Mutating an antibody Fv against a DUF3781 protein

The target is a DUF3781 domain-containing protein from the Terrabacteria group.

Target sequence: MNIGDFLNRKLWENDMMSDRVILIDNIDEIHTTEMGADRIRRNLKLENVDVVEYCKDKIMDENCHIYRQGKNWYCEIDSVKITVNYYSYTIITAHIIK

Starting Fv, numbered sequentially along each chain: VH: QVQLVQSGAEVKKPGSSVKVSCKASGYAIDYFLISWVRQAPGQGLEYLGIIAAYDGDANYNEKFKGRVTITADKSTSTAYMELSSLRSEDTAVYYCARVQVPYGDITANLAVWGQGTMVTVSS VL: DVVMTQSPLSLPVTLGQPASISCRSSQSLDPDSGSSGLYWFQQRPGQSPRRLIYKFSNRSSGVPDRFSGSGSGTDFTLKISRVEAEDVGVYYCMQSNEDSVTFGQGTKLEIK

Predicted structure:
């Protein structure tokens, strides 16, 4: 087995474990814009909270369901859905579901 | 941030084996990709192989297949590289490196490196 | 295997001046394939390698913007727009494709 086939099987063909590993491995790259932070704060009804750290904590929780669709990861936990751009690690949005 | 801490320097005789450890810290260990690279004195870098710590599956540079064994213990977040039948040309600094998964790409992205382990093979 | 050839092997540079390091691959590297990568590493004296550039032109976190990677096909370049004293060390290119991972011989950058 060449290294390309090995990596493909470990990272991409083995489903959502690969998505979680990728996002968690790059957790320190997660960021948002000032406008993004304001939007997330409103959507999640947060006050006096570092929005990026809040989202990192949610994503790191082992119960967070992480999957990729199109250009984004979607991270679902406790009725919260966090959307992170796959390439830039920008938190696009977060909102309450249900 | 991930940090990789390697075991100490070793002096070995020709024909023996050496086992170098690489402990990862600072991140979740659900899936663990560690590669090994060596650097002989005054020479460049040479890739040895890679392991997925989760299931213990490894892939080797064909040049070293049969002499190198890469293993991992996910309970301690530690990878190991063992090189057997040592020769004087195996004298080198041995590095482990964390493979960071690139943005949708499948390549050996050696993002974070250990401090290196000097292995000296002499009679 | 893909052979990576760096030039120059020794690069003395005056502080504040630009520096350019070339890396040539024996096979074409396709930046759009997802299975091909070109990387640049810096190894300061007495230290382990540090990734500067990944996947052809992407700067690693914490790497100053005076470092840039460019190139395509078989010809790749690492540029330092203004060399500083901390840039002394050996620079390596690396390729990764489906079959292999191989490094260039290194370029030693020194302040003259």
């Amino acid at each position: 087995m060449n290294i390309g086939d090995f990596l493909n099987r470990k990272l991409w063909e083995n489903d959502m474990m690969s998505d979680r590993v990728i996002l968690i491995d790059n957790i320190d790259e997660i960021h948002t814009t000032e406008m993004g932070a304001d939007r997330i704060r409103r959507n999640l009804k947060l006050e006096n909270v570092d929005v990026v750290e809040y989202c990192k904590d949610k994503i790191m929780d082992e119960n967070c369901h992480i999957y990729r669709q199109g250009k984004n990861w979607y991270c679902e936990i406790d009725s919260v859905k966090i959307t992170v751009n796959y390439y830039s690690y920008t938190i696009i949005t977060a909102h309450i579901i249900k | 941030q991930v940090q990789l801490v390697q075991s100490g320097a070793e002096v070995k005789k020709p024909g023996s084996s050496v086992k170098v450890s690489c402990k990862a810290s600072g991140y979740a260990i659900d899936y663990f990709l560690i590669s090994w690279v060596r650097q002989a004195p005054g020479q460049g870098l040479e890739y040895l192989g890679i392991i997925a710590a989760y299931d213990g599956d490894a892939n080797y540079n064909e040049k070293f297949k049969g002499r190198v064994t890469i293993t991992a213990d996910k309970s301690t977040s530690t990878a190991y590289m063992e090189l057997s039948s040592l020769r004087s040309e195996d004298t080198a600094v041995y590095y482990c490196a964390r493979v960071q998964v690139p943005y949708g790409d499948i390549t050996a992205n050696l993002a974070v490196w250990g401090q290196g382990t000097m292995v000296t093979v002499s009679s | 295997d893909v052979v990576m050839t760096q030039s120059p092997l020794s690069l003395p540079v005056t502080l504040g001046q630009p520096a350019s390091i070339s890396c040539r691959s024996s096979q074409s590297l396709d930046p759009d394939s997802g299975s091909s990568g070109l990387y640049w590493f810096q190894q300061r004296p007495g230290q382990s390698p540090r990734r500067l550039i990944y996947k052809f032109s992407n700067r690693s976190s914490g790497v100053p913007d005076r470092f840039s990677g460019s190139g395509s096909g078989t010809d790749f370049t690492l540029k330092i727009s203004r060399v500083e004293a901390e840039d002394v060390g050996v620079y390596y290119c690396m390729q990764s494709n489906e079959d292999s991972v191989t490094f260039g011989q290194g370029t030693k950058l020194e302040i003259k």

Nothing here is measured at the bench; the structures and all changes in binding are a model's predictions.

The first mutant, VH D55->A/A58->R/I106->F, comes out behind the starting design in the prediction. Alanine cannot keep the salt bridge from VH D55 to target K10, and phenylalanine adds bulk where VH I106 rests against target L7 and N8. Either could hurt, but the mutant cannot be placed reliably on the target. The start remains the reference, the best design so far.

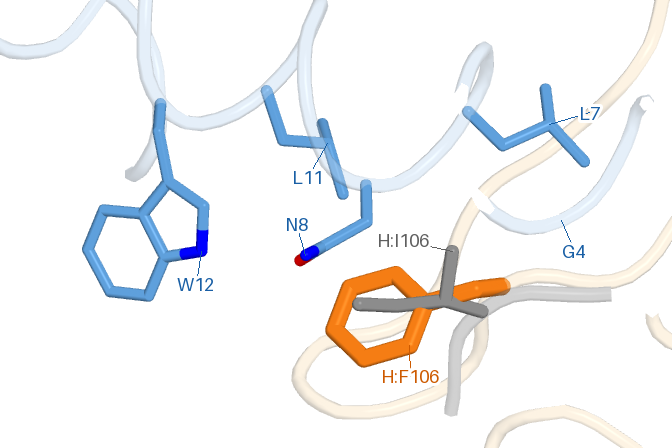
VH I106->F is shown beside target L7, N8 and L11, with the old side chain gray, the new one orange and target residues blue. Throughout, dashed lines are the polar contacts of just the one model drawn; only those that persist from model to model count as bonds in the text.

With VH A108->V/VL D99->N, predicted affinity is essentially unchanged. The valine only grazes target I3 and L7, as alanine does, and the asparagine preserves the hydrogen bond to target N2, which apparently needs no charge. Neither mutation is kept.

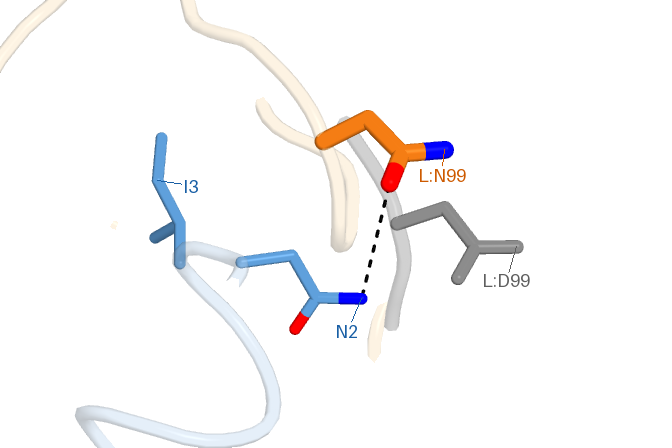
VL D99->N sits next to target N2 and I3.

VH Y103->F/I106->Y/A108->P is inferior by the score and is dropped. In the reference, VH Y103 lies against target Y86 and Y87. The mutant has no dependable bound structure, so crowding by the new tyrosine or distortion of CDR-H3 by proline is only a guess.

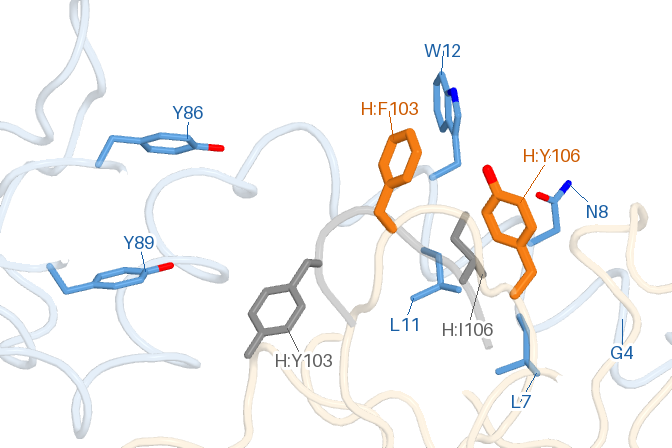
VH Y103->F/I106->Y appears with target L7, N8, W12 and Y86.

For VH N59->D/R98->L/Y103->N/VL S61->T, computed binding goes down, and the reference stands. Leucine cannot replace the salt bridge from VH R98 to target D25, and asparagine at VH 103 offers no ring to target Y86 and Y87. Both are plausible costs, though the mutant's placement is too uncertain to check.

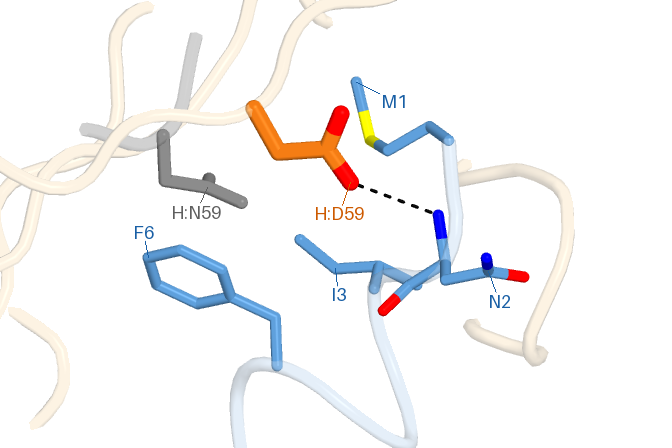
VH N59->D is drawn near target M1, N2, I3 and F6.

With VH D57->E/V101->L/P102->R/Y103->F, predicted affinity rises, and this mutant becomes the reference. VH F103 keeps target Y86 and Y87 and adds W12, I22, R68 and W73, suggesting that without the hydroxyl the ring settles into a largely hydrophobic pocket. The longer VH E57 pairs with target R9 as well as K10. VH R102 reaches target N26 and Y89, while VH L101 touches target L7 and L11 and hydrogen-bonds to N26 through its backbone. Any of the four could contribute.

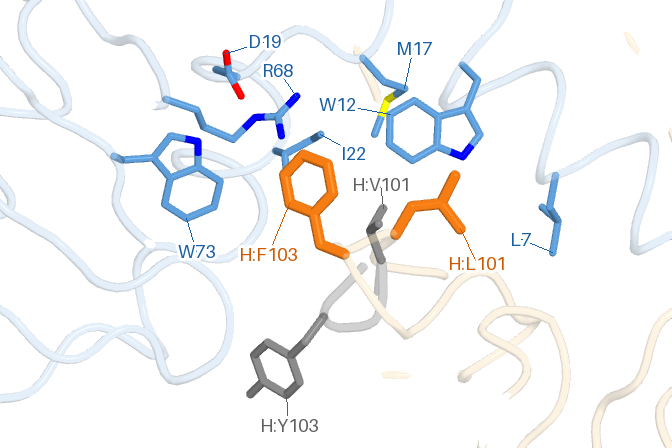
VH V101->L/Y103->F is shown among target L7, W12, I22, R68 and W73.

VH I50->K is expected to hurt binding and is discarded. The isoleucine rests on target F6, so the likely problem is a charge pushed against a hydrophobic surface, although no trustworthy complex emerges to confirm it.

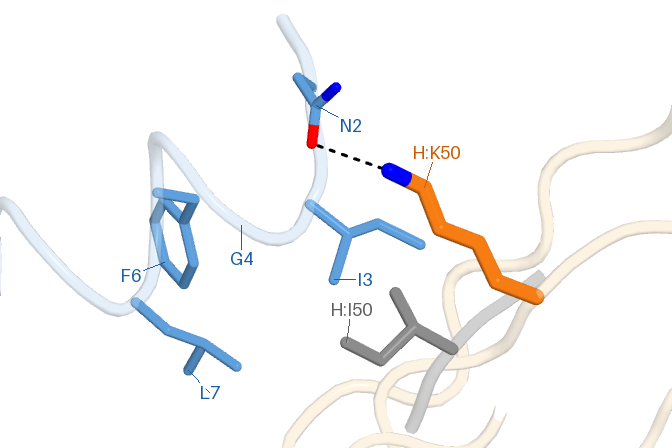
VH I50->K appears beside target I3, F6 and L7.

VH Y54->K/I106->T comes out ahead in the prediction, and both mutations carry forward. Their own contacts do not explain why: VH 54 loses target M16, and VH 106 keeps target L11 but gives up L7 and N8. The benefit may be indirect, since VH Q100 gains contact with target N26 and a hydrogen bond to E29.

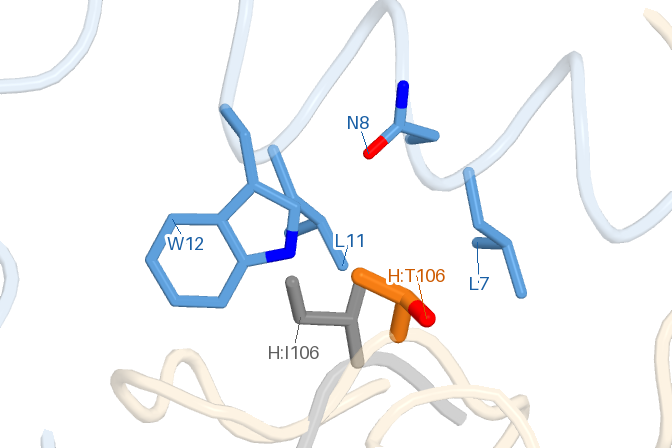
VH I106->T is drawn with target L7, N8, L11 and W12.

For VH A111->S/VL E98->N/D99->Y, computed binding goes up, giving a new reference. VL N98 retains the backbone hydrogen bonds to target I3 and G4 and now also nestles against G4. VL Y99 leans on target N2, which the aspartate only brushes. VH 111 stays out of contact, so a closer fit at the target's N-terminus seems the likelier cause.

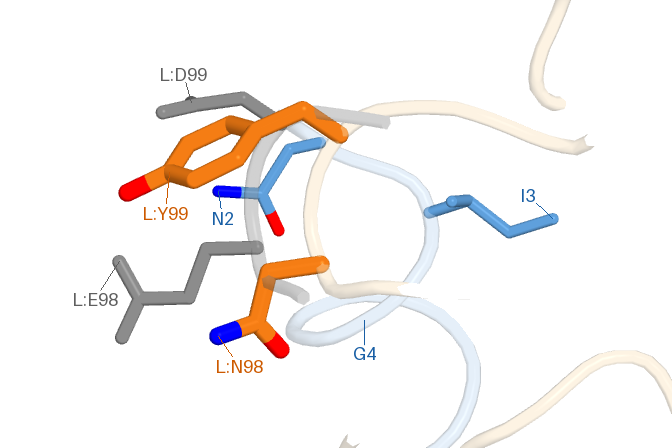
VL E98->N/D99->Y lies alongside target N2, I3 and G4.

With VH Y31->F/I50->V/L101->D, predicted affinity falls sharply, and nothing is kept. VH D101 puts a carboxylate against hydrophobic target L11 and close to the like charge of D15, while VH F103 loses target L11 and W12. That makes the aspartate the main suspect, though VH 31 also loses target M16, M17 and S18. VH V50 still touches target F6.

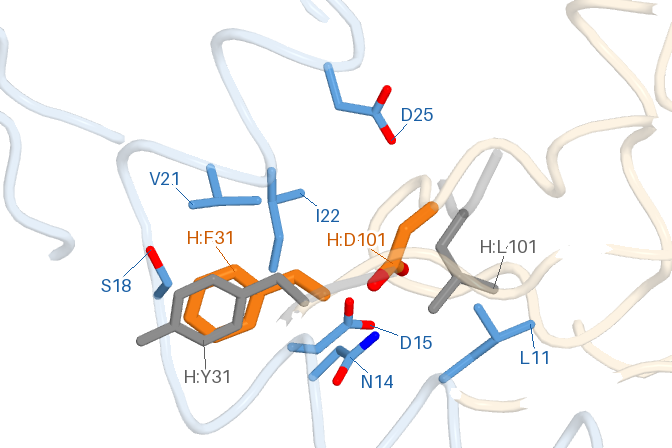
VH Y31->F/L101->D is shown with target L11, N14, D15 and V21.

VH R98->G/T106->N/T107->I/VL N98->G is far inferior by the score and is rejected. It removes the arginine that pairs with target D25, and two new glycines may loosen the loops, including the VL backbone that holds target I3 and G4. With no reliable bound structure, these remain inferences.

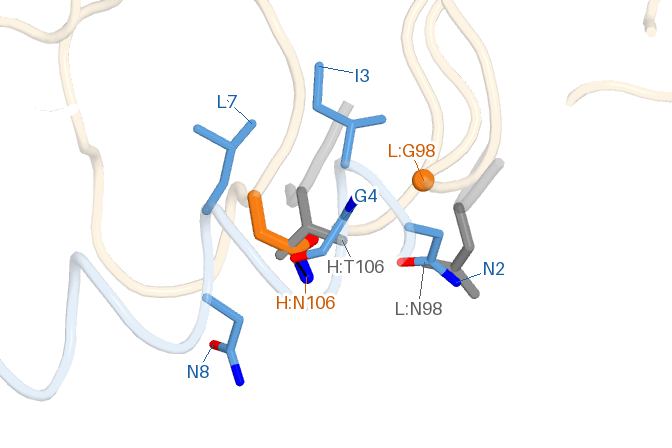
VH T106->N/VL N98->G appears near target I3, G4, L7 and N8.

VH I29->A is expected to help binding and joins the reference. Neither side chain makes lasting contact with the target, but nearby VH Y27 gains contact with target M17 and R20, including a hydrogen bond to R20. The smaller residue probably lets CDR-H1 reposition, outweighing the lost contact between VH Y31 and target V21 and the lost VL hydrogen bonds to target D28 and E29.

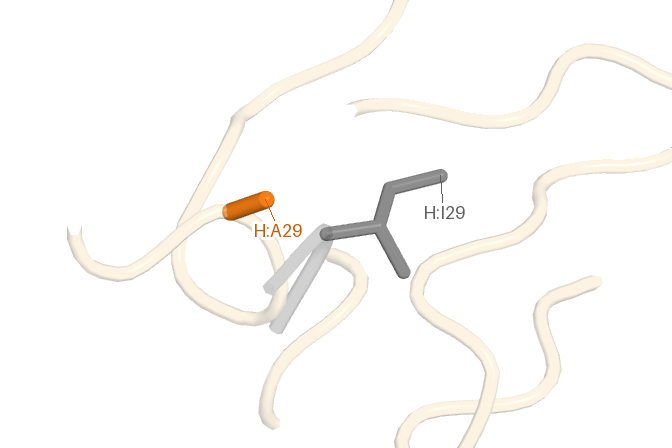
VH I29->A is shown with no target residue close enough to draw.

VH A53->L/F103->P/A108->V/VL Y99->D comes out far behind in the prediction and is dropped. Of the whole target pocket around VH F103, proline retains only Y86, which is probably the largest cost. The VL aspartate also gives up the tyrosine's packing against target N2. Contacts at VH 53 and 108 do not change.

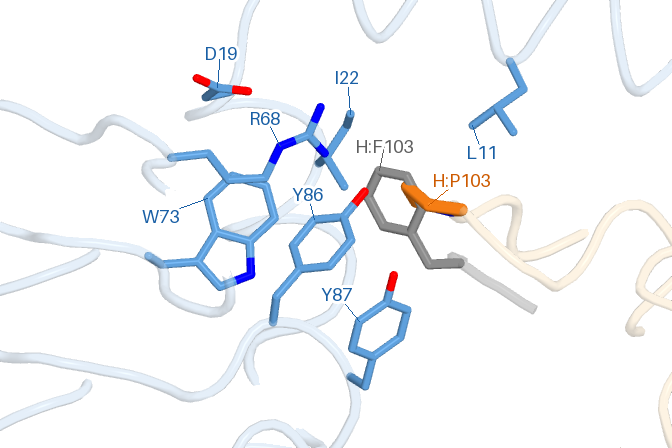
VH F103->P is drawn among target L11, I22, W73, Y86 and Y87.

For VH V99->E/L101->V/F103->V, computed binding goes down, so the reference stays. VH V101 remains well engaged, touching target L11, W12, M17 and D25, but VH V103 reaches only target Y86, again suggesting an underfilled pocket. VH E99 also sets a charge against target L7, which may add a penalty.

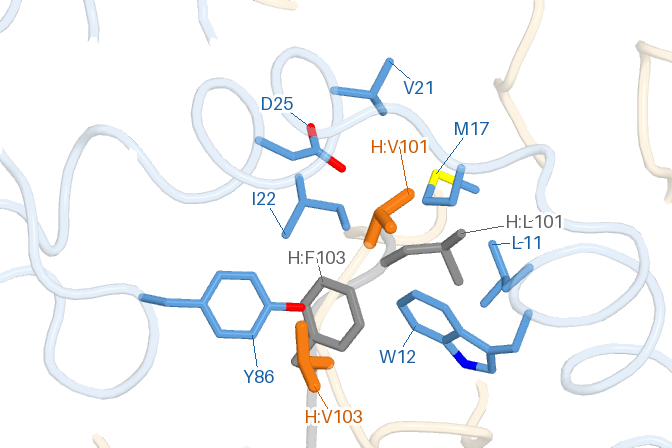
VH L101->V/F103->V appears with target L11, W12, I22 and Y86.

With VH Y27->R/A108->S, predicted affinity falls, and neither mutation is retained. The arginine keeps target I24 but loses the tyrosine's contacts with M17 and R20, plausibly because one arginine is a poor partner for another. VH S108 skims target I3 and L7 as before, so the contacts point more toward VH 27.

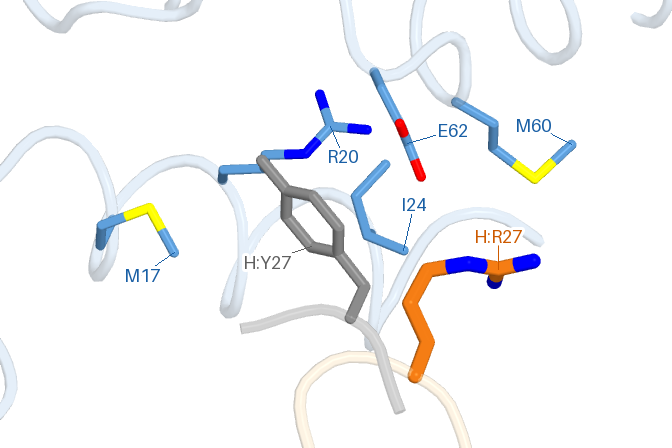
VH Y27->R is shown near target M17, R20 and I24.

VH Y31->V/T106->Y/T107->S is expected to hurt binding badly and is set aside. VH Y106 actually touches more than threonine does, adding target L7 and L11 to N8. However, VH 31 trades target M17 for M16 and V21, and VH Y27 loses target M17 and R20. A displaced CDR-H1 may be the cost, whichever mutation causes it.

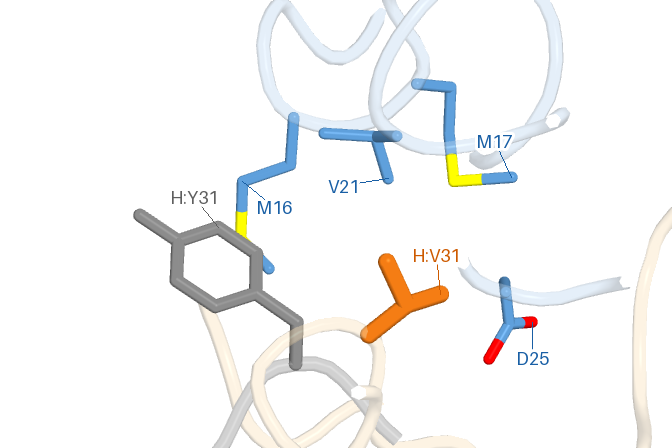
VH Y31->V is drawn with target M16, M17, V21 and D25, the old binder overlaid on the new pose.

VH F32->W/A53->L/A108->V is superior by the score and becomes the reference. The contacts offer little explanation: VH W32 just brushes target V21, VH L53 has no lasting partner, and VH V108 grazes target I3 and L7 like the alanine. Better support for the loops is possible, but no mutation is isolated here.

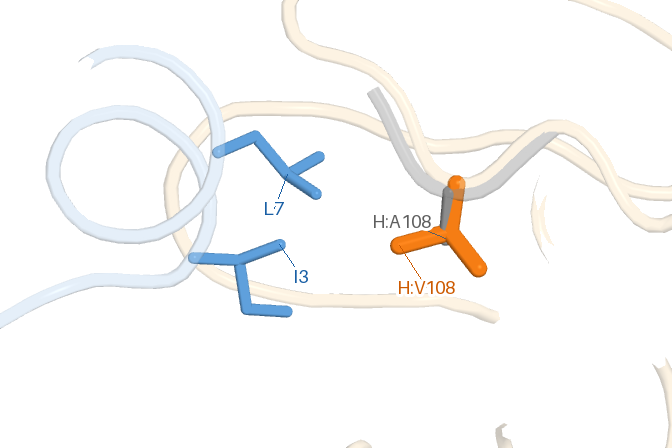
VH A108->V sits near target I3 and L7.

VH E57->S/G104->D/T106->I comes out behind in the prediction and is not kept. Serine replaces the salt bridges to target R9 and K10 with a hydrogen bond to K10, and VH Q100 loses its hydrogen bonds to target D25 and N26. Added packing, by VH D104 on target Y87 and VH I106 on target L7 and L11, apparently does not compensate.

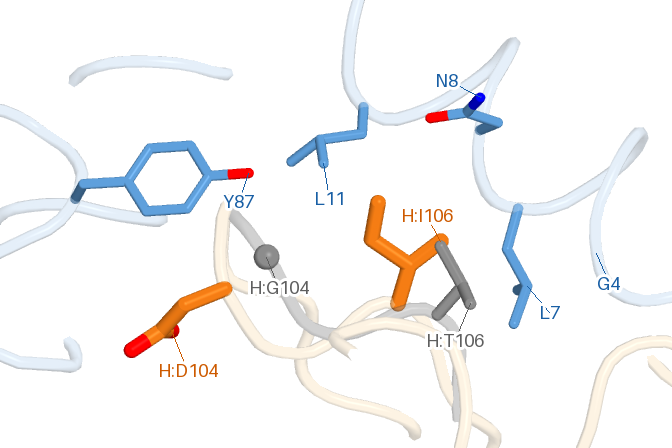
VH G104->D/T106->I appears with target L7, N8, L11 and Y87.

The best design overall is therefore the reference reached with VH F32->W/A53->L/A108->V, and its predicted binding is far better than the start's. In full, it carries VH I29->A/F32->W/A53->L/Y54->K/D57->E/V101->L/P102->R/Y103->F/I106->T/A108->V/A111->S and VL E98->N/D99->Y.

Final Fv: VH: QVQLVQSGAEVKKPGSSVKVSCKASGYAADYWLISWVRQAPGQGLEYLGIIALKDGEANYNEKFKGRVTITADKSTSTAYMELSSLRSEDTAVYYCARVQLRFGDTTVNLSVWGQGTMVTVSS VL: DVVMTQSPLSLPVTLGQPASISCRSSQSLDPDSGSSGLYWFQQRPGQSPRRLIYKFSNRSSGVPDRFSGSGSGTDFTLKISRVEAEDVGVYYCMQSNNYSVTFGQGTKLEIK

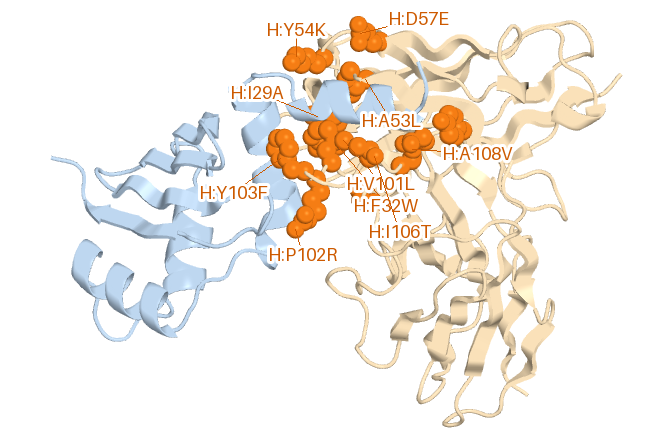
The whole final complex is shown with the target pale blue, the binder pale orange and side chains that differ from the start as orange spheres.

For this target, the predictions favor a hydrophobic CDR-H3 tip. Phenylalanine at VH 103 fills the pocket formed by target L11, W12, I22, R68, W73, Y86 and Y87, with leucine at VH 101 beside it on target L11 and I22. Around that core they favor matched charges: VH D55 and E57 toward target K10, with E57 also reaching R9, VH R98 toward target D25, and VH R102 toward target E29. VH K54, unpaired when first introduced, ends up bridging to target E13 and D15.

At the edges, the preferred designs have a hydrophobic VH 50 on target F6, tyrosines at VH 27 and 31 around target M17, and a small VH 29. VL N98 holds the backbone of target I3 and G4, and VL Y99 covers target N2.

The predictions argue against lysine at VH 50 and, less certainly because the mutations come in groups, against an acid at VH 101, a nonaromatic VH 103, a bulky aromatic at VH 106, and removing the salt bridges. Extra contacts at one position do not reliably raise predicted affinity, so check what each mutation does to the neighboring loops too.